Q: The target is a bacterial catechol 2,3-dioxygenase-like lactoylglutathione lyase family enzyme.

Target sequence: MKLARVILFTGQIEAMSKFYGDVLGLKKIVTNETGWQEFAAGGARIALHSGPSSPGRKGPKIVFHAKDVAALRETLVARGASFGKVRQGEMFCLCDGKDPDGNPIQLSDR

Starting nanobody: DVQLVESGGGLVQPGGSLRLSCAASGFTFSKYIMSWFRQAPGKEREFIGAIFWDPSVAYYAVSEKGRFTISRDNSKNTLYLQMNSLRPEDTAVYYCAAYLPPKGGYDPSSTVYWGQGTLVTVSS

Structure prediction before any mutation:
């Protein structure tokens, strides 16, 4: 069994699509479906579906792997991503953020 | 020469409103994502919101609670930030920024241009 996709319902699909595509830099997967957009995220996909959004306060959290969390954070924040401070643990670094709908996202080197 | 020049900052009382402008030159304004940031004394620069080349497509940091509105006029190469119900914690230097996404997706060498900033002080 493999994770095929995570689906985010959104009332602002154009802004969310530009965030995941243009700000985060995920490759857009061309579809001809109104109210649907997919992005490549390694072996799985992030999909946007038109509809009322229901962001969780603490989860689910979408985590993107980054070799250099601090450097990627600086780049993405300058492009208009909302990420907090880098947190350095013993075994890994991470920083938490949110997409335009308020869904939790994270950069992590693990 | 790429230039972003913020204006409209100043002293305002709590509960007041202020409109900031960012005049852009030296690039094709209508193709860039435009953003507002602020930096309070002793704090890191904080994202406020962004607006895409289509002026109807904008988003905001969740913490702003709808008090701020970003707009742009592509015919005047100007970005705006309308700030309402101002509070003392909104005191900061406000910056605009411009970013052109690369067509092939992520490019770490892509340049973000920054303005010099305009000071907003919210105080009695």

A: All structures and outcomes here are computed predictions, not experimental measurements.

Q: With each chain numbered sequentially, what do the binder substitutions p.Tyr59His and p.Pro108Gln do together?

A: Tyr59 in CDR2 rests against target Phe19 and Pro100 and hydrogen-bonds to the target's Gly80 backbone, while Pro108 in CDR3 grazes target Arg79. The modelled interaction gets weaker. No reliable pose emerges, and neither substitution can be blamed alone.

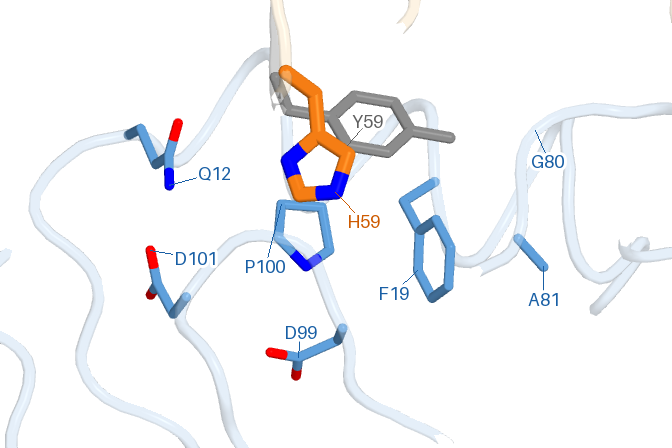
p.Tyr59His overlaid on the earlier pose, with the old side chain gray, the new one orange and target residues, including Phe19, Gly80 and Pro100, blue. These views use one predicted model apiece and draw its polar contacts as dashes; the text counts only contacts that most of the models share.

Q: What about p.Pro101Tyr?

A: This CDR3 proline lies against target Asp22. Tyrosine weakens the modelled interaction and leaves the binder's placement uncertain. The loop may need proline's rigidity or compactness.

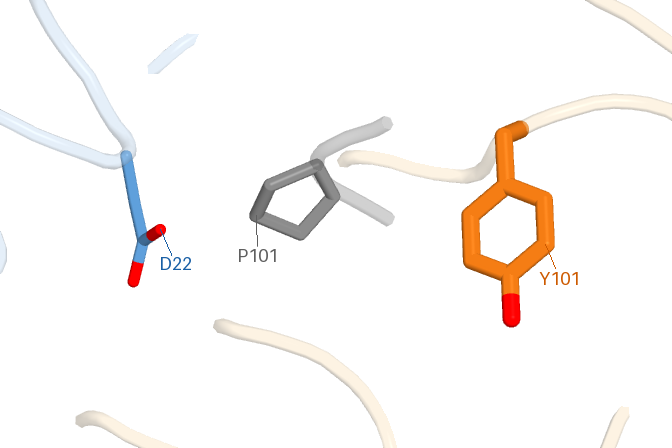
p.Pro101Tyr overlaid on the earlier pose beside target Asp22.

Q: And p.Val57Trp with p.Val112Pro?

A: Val57 in CDR2 contacts target Glu14 and Ala15, and Val112 in CDR3 contacts target Ala78. This candidate has a weaker modelled interaction, with no dependable pose. Tryptophan might crowd the target helix, or proline might distort CDR3.

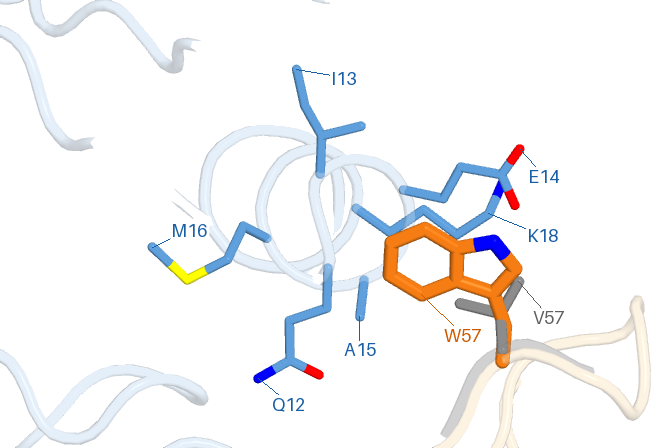
p.Val57Trp overlaid on the earlier pose near target Glu14 and Ala15.

Q: What does p.Ala58Tyr do?

A: Ala58 in CDR2 only brushes target Gln12 and Ala15. The modelled interaction gets much stronger, making this the best design so far. Tyrosine makes the same faint contacts, while binder Tyr106 leaves target Gly25 and Arg79, and binder Asp107 loses its backbone hydrogen bond to that arginine. The contacts don't explain the gain; perhaps the ring steadies CDR2.

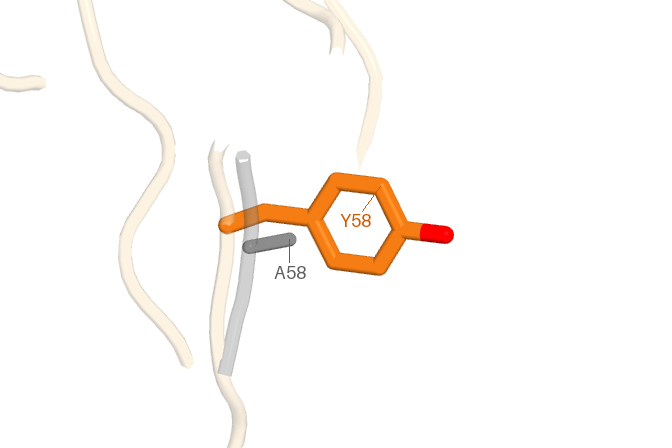
p.Ala58Tyr, with no target residue close enough to draw.

Q: How does p.Tyr59Phe fare?

A: Binder Tyr59 lies against target Phe19, Gly80 and Pro100, hydrogen-bonding to the Gly80 backbone. Without its hydroxyl, the modelled interaction becomes much weaker. Phenylalanine touches target Phe19, Val23 and Pro100 but loses Gly80, suggesting that the hydrogen bond anchors the ring.

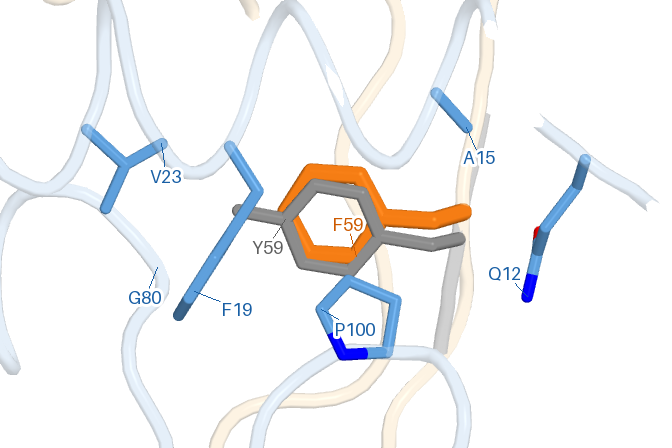
p.Tyr59Phe among target Phe19, Val23, Gly80 and Pro100.

Q: And p.Ser109Asn?

A: Ser109 in CDR3 has no lasting target contact. The modelled interaction is about the same, so serine stays. Asparagine also makes no steady contact, and binder Asp107 regains its backbone bond to target Arg79 without evident benefit.

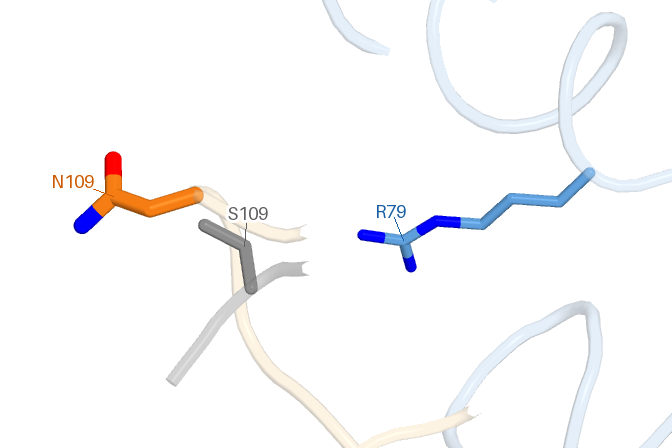
p.Ser109Asn near target Arg79.

Q: What happens with p.Tyr59Leu?

A: This removes the binder ring that meets target Phe19, Gly80 and Pro100. The modelled interaction is much weaker, and no pose is trustworthy. Leucine is hydrophobic but, like phenylalanine, cannot supply the hydrogen bond, which probably matters here.

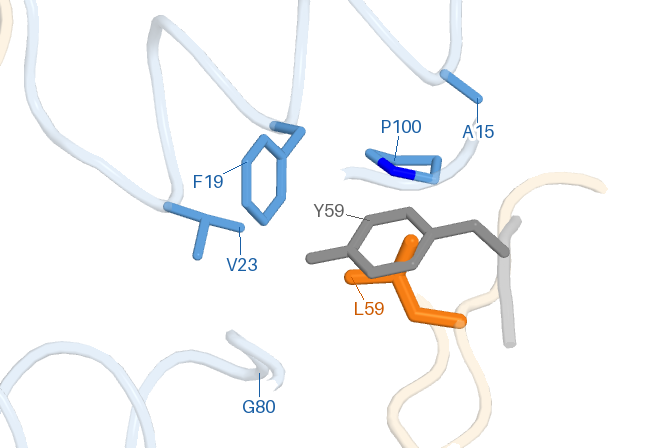
p.Tyr59Leu among target Phe19, Gly80 and Pro100.

Q: What about p.Gly104Asn?

A: Gly104 in CDR3 makes no steady target contact. Asparagine strengthens the modelled interaction and joins Tyr58 in the best design so far. It has no steady contact itself, but binder Tyr106 returns to target Gly25 and Arg79, adding a backbone-to-backbone hydrogen bond with Gly25. Replacing a flexible glycine may help settle the loop.

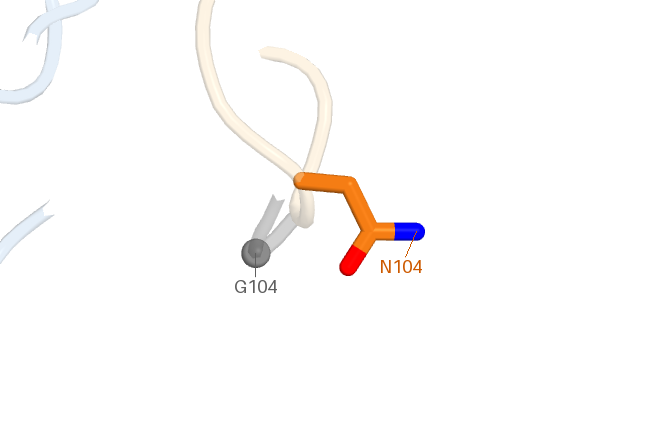
p.Gly104Asn, with no target residue close enough to draw.

Q: And p.Lys31Thr?

A: Lys31 in CDR1 has no consistent target partner. The modelled interaction hardly changes, and lysine stays. Threonine finds no partner either, which probably explains the indifference.

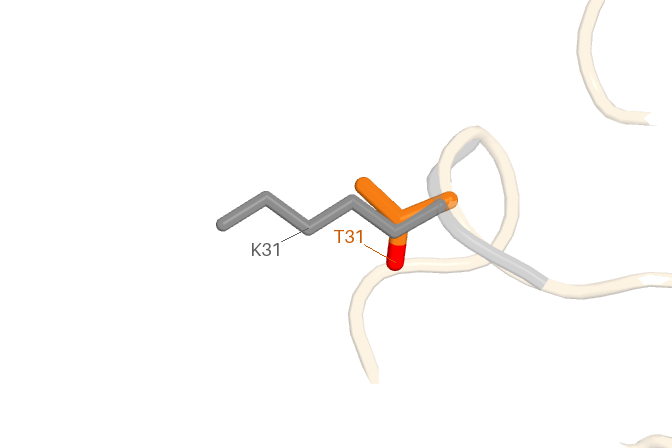
p.Lys31Thr, with no target residue within drawing range.

Q: What does the reversion p.Tyr58Ala do?

A: Binder Tyr58 just skims target Gln12 and Ala15. Restoring alanine makes the modelled interaction much weaker. Alanine skims the same residues, so tyrosine's benefit again appears indirect.

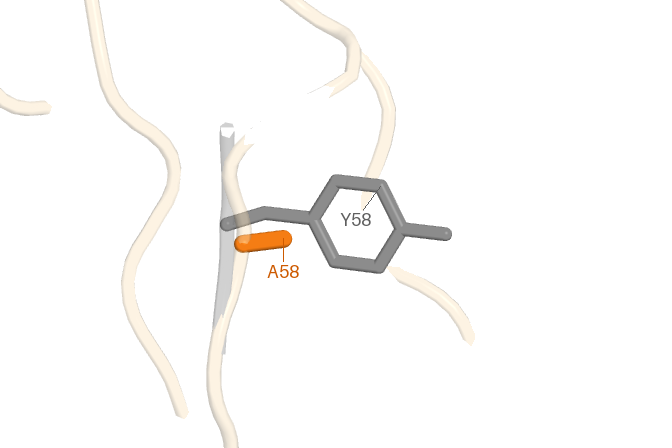
p.Tyr58Ala, with no target residue within drawing range.

Q: How about p.Phe52Glu?

A: Phe52 in CDR2 leans on target Lys18. The modelled interaction gets much weaker, without a reliable pose. Glutamate could in principle pair with lysine, but it gives up a broad nonpolar face and may be repelled by nearby target Asp22.

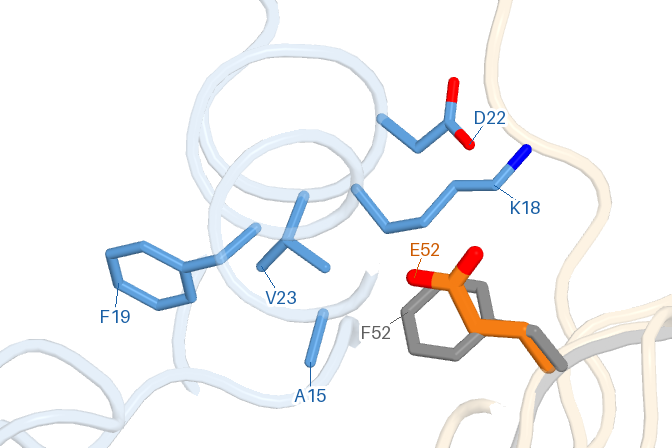
p.Phe52Glu overlaid on the earlier pose near target Lys18 and Asp22.

Q: And p.Tyr106His?

A: Tyr106 in CDR3 now contacts target Gly25, Leu72, Thr75 and Arg79, with a backbone hydrogen bond to Gly25. The modelled interaction stays roughly level, and the candidate is not kept. Histidine only grazes target Gly25 and Lys27. Meanwhile, binder Tyr59 gains target Ala15, and binder Asp54 no longer sits near the like-charged target Glu14. These changes may offset the losses, or Tyr106 may contribute little.

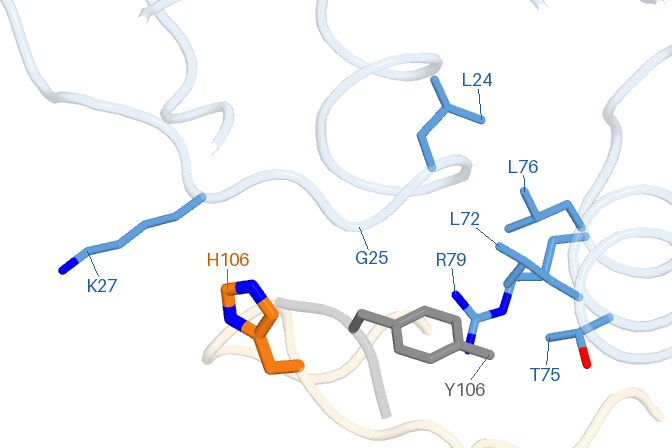
p.Tyr106His near target Gly25, Lys27, Leu72, Thr75 and Arg79.

Q: What if p.Trp53Pro accompanies p.Tyr106His?

A: Trp53 in CDR2 rests on target Lys18, and binder Tyr106 has the contacts just described. Together the substitutions make the modelled interaction stronger, and both enter the best design so far. Neither new residue steadily touches the target, and a backbone bond from binder Asp107 to target Arg79 is lost. Since histidine alone is neutral, proline probably drives the gain, perhaps by restraining CDR2.

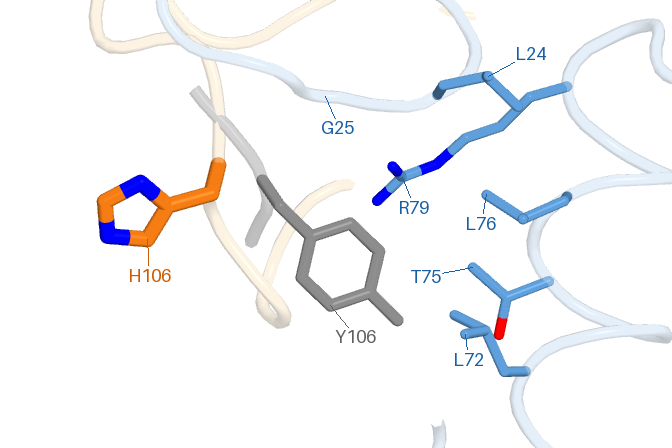
p.Tyr106His in the paired candidate, near target Gly25, Leu72, Thr75 and Arg79.

Q: What does p.Ile33Lys do?

A: Ile33 in CDR1 lightly touches target Asp22. A much weaker modelled interaction follows. Lysine hydrogen-bonds to the backbone of target Arg79, but the pose shifts, parting binder Pro101 from target Asp22 and binder Trp114 from target Ala78. The longer side chain seems to fit only at the expense of existing packing.

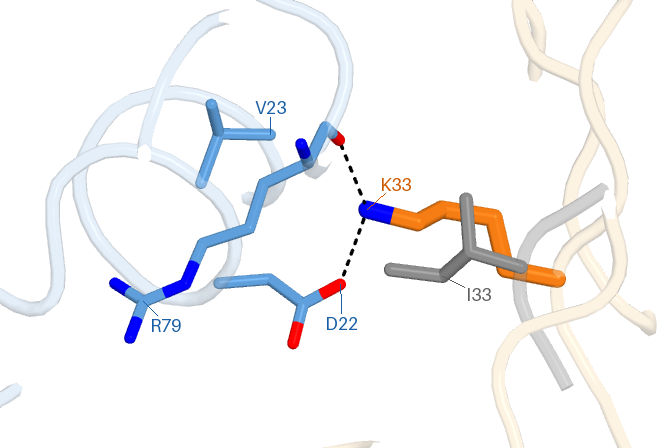
p.Ile33Lys near target Asp22, Val23 and Arg79.

Q: And p.Tyr58Ala in this background?

A: Binder Tyr58 still only brushes target Gln12 and Ala15. The modelled interaction weakens. Alanine brushes them too, but binder Phe37, Tyr59 and Val62 lose their packing against target Val77, Gly80 and Lys98, respectively. That fits a role for Tyr58 in supporting the surrounding binding surface.

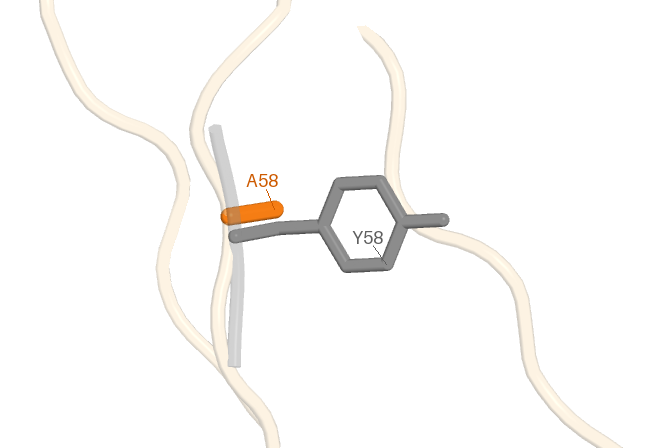
p.Tyr58Ala, with no target residue near enough to show.

Q: What about p.His106Asp?

A: Binder His106 has no persistent target contact. The modelled interaction is essentially unchanged, so histidine stays. Aspartate has none either, suggesting a tolerant position.

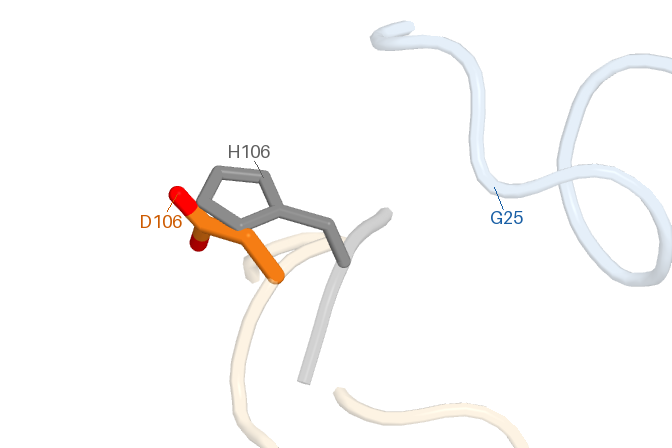
p.His106Asp near target Gly25.

Q: How do p.Tyr59Leu and p.Tyr99Phe fare together?

A: Binder Tyr59 contacts target Phe19, Gly80 and Pro100. Tyr99 in CDR3 lies against target Arg79, hydrogen-bonding to it and to the target's Asp22 backbone. The modelled interaction gets much weaker. Leucine keeps only Pro100, and phenylalanine only the packing against Arg79. Binder Phe52 gains target Asp22, while binder Val62 loses target Lys98. Lost hydrogen bonds are a likely cause, but p.Tyr59Leu is already very damaging alone, so the cost of p.Tyr99Phe is unclear.

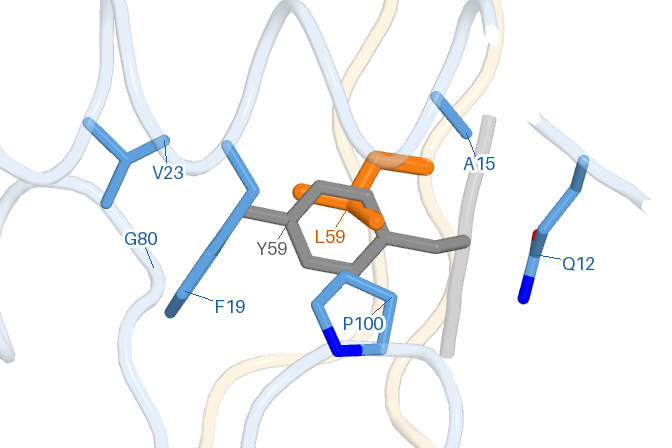
p.Tyr59Leu in the paired candidate, near target Phe19, Gly80 and Pro100.

Q: And p.Ile33Trp?

A: Binder Ile33 makes only glancing contact with target Asp22. With tryptophan, the modelled interaction is much weaker. The ring reaches target Lys18, Asp22 and Val23, but binder Tyr59 loses target Phe19. As with lysine, new contacts here seem to disturb more valuable ones.

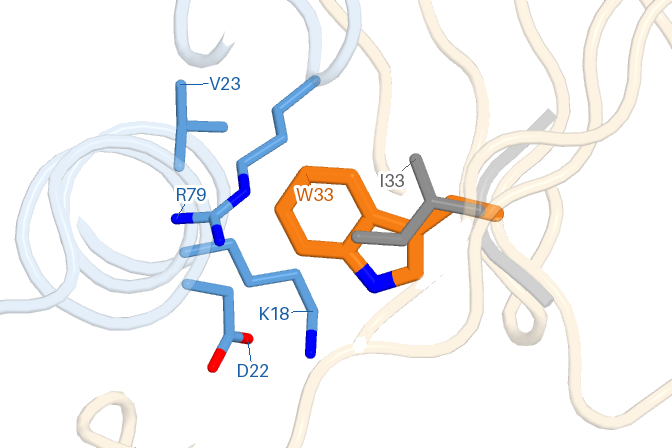
p.Ile33Trp near target Lys18, Asp22 and Val23.

Q: What does p.Tyr99Asn do?

A: Binder Tyr99 bridges target Arg79 and the target's Asp22 backbone. The modelled interaction becomes much weaker, and the pose is uncertain. Asparagine can hydrogen-bond, but is probably too short for that bridge and has no ring to lay against the arginine.

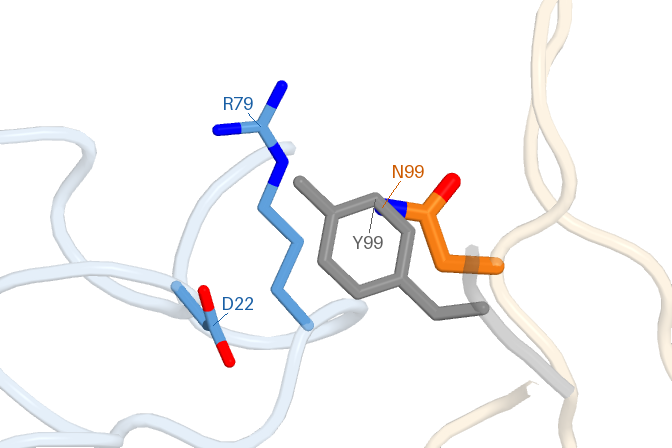
p.Tyr99Asn overlaid on the earlier pose near target Asp22 and Arg79.

Q: Which design is best overall?

A: The one carrying p.Trp53Pro, p.Ala58Tyr, p.Gly104Asn and p.Tyr106His. Its modelled interaction is much stronger than the starting design's, and its interface is confidently predicted.

Final sequence: DVQLVESGGGLVQPGGSLRLSCAASGFTFSKYIMSWFRQAPGKEREFIGAIFPDPSVYYYAVSEKGRFTISRDNSKNTLYLQMNSLRPEDTAVYYCAAYLPPKNGHDPSSTVYWGQGTLVTVSS

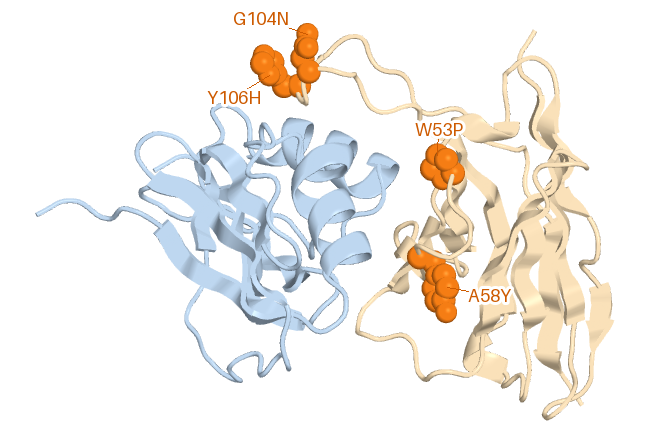
The whole final complex, with the target pale blue, the binder pale orange and side chains that differ from the start as orange spheres.

Q: What does this target want from a binder?

A: The predictions favor two binder tyrosines that combine packing with hydrogen bonds: Tyr59 at target Phe19, Gly80 and Pro100, and Tyr99 at target Asp22 and Arg79. They also favor aromatic Phe52 against target Lys18 and compact Pro101 against target Asp22.

Around these, binder Phe37, Val112 and Trp114 cover the target's nonpolar Val77 and Ala78 patch, binder Val57 meets target Glu14 and Ala15, and binder Phe47 and Val62 meet target Gly80 and Lys98. Binder Glu44 forms a salt bridge with target Arg73. None of these binder residues is varied alone.

The predicted gains come from binder residues with little direct contact: Tyr58, Asn104 and probably Pro53, which may shape the loops. Binder positions 31, 106 and 109 tolerate the substitutions tried. The predictions argue against removing the hydroxyl at 59, shrinking 58 or 99, placing an acid at 52, or putting a long or bulky side chain at 33 or 101.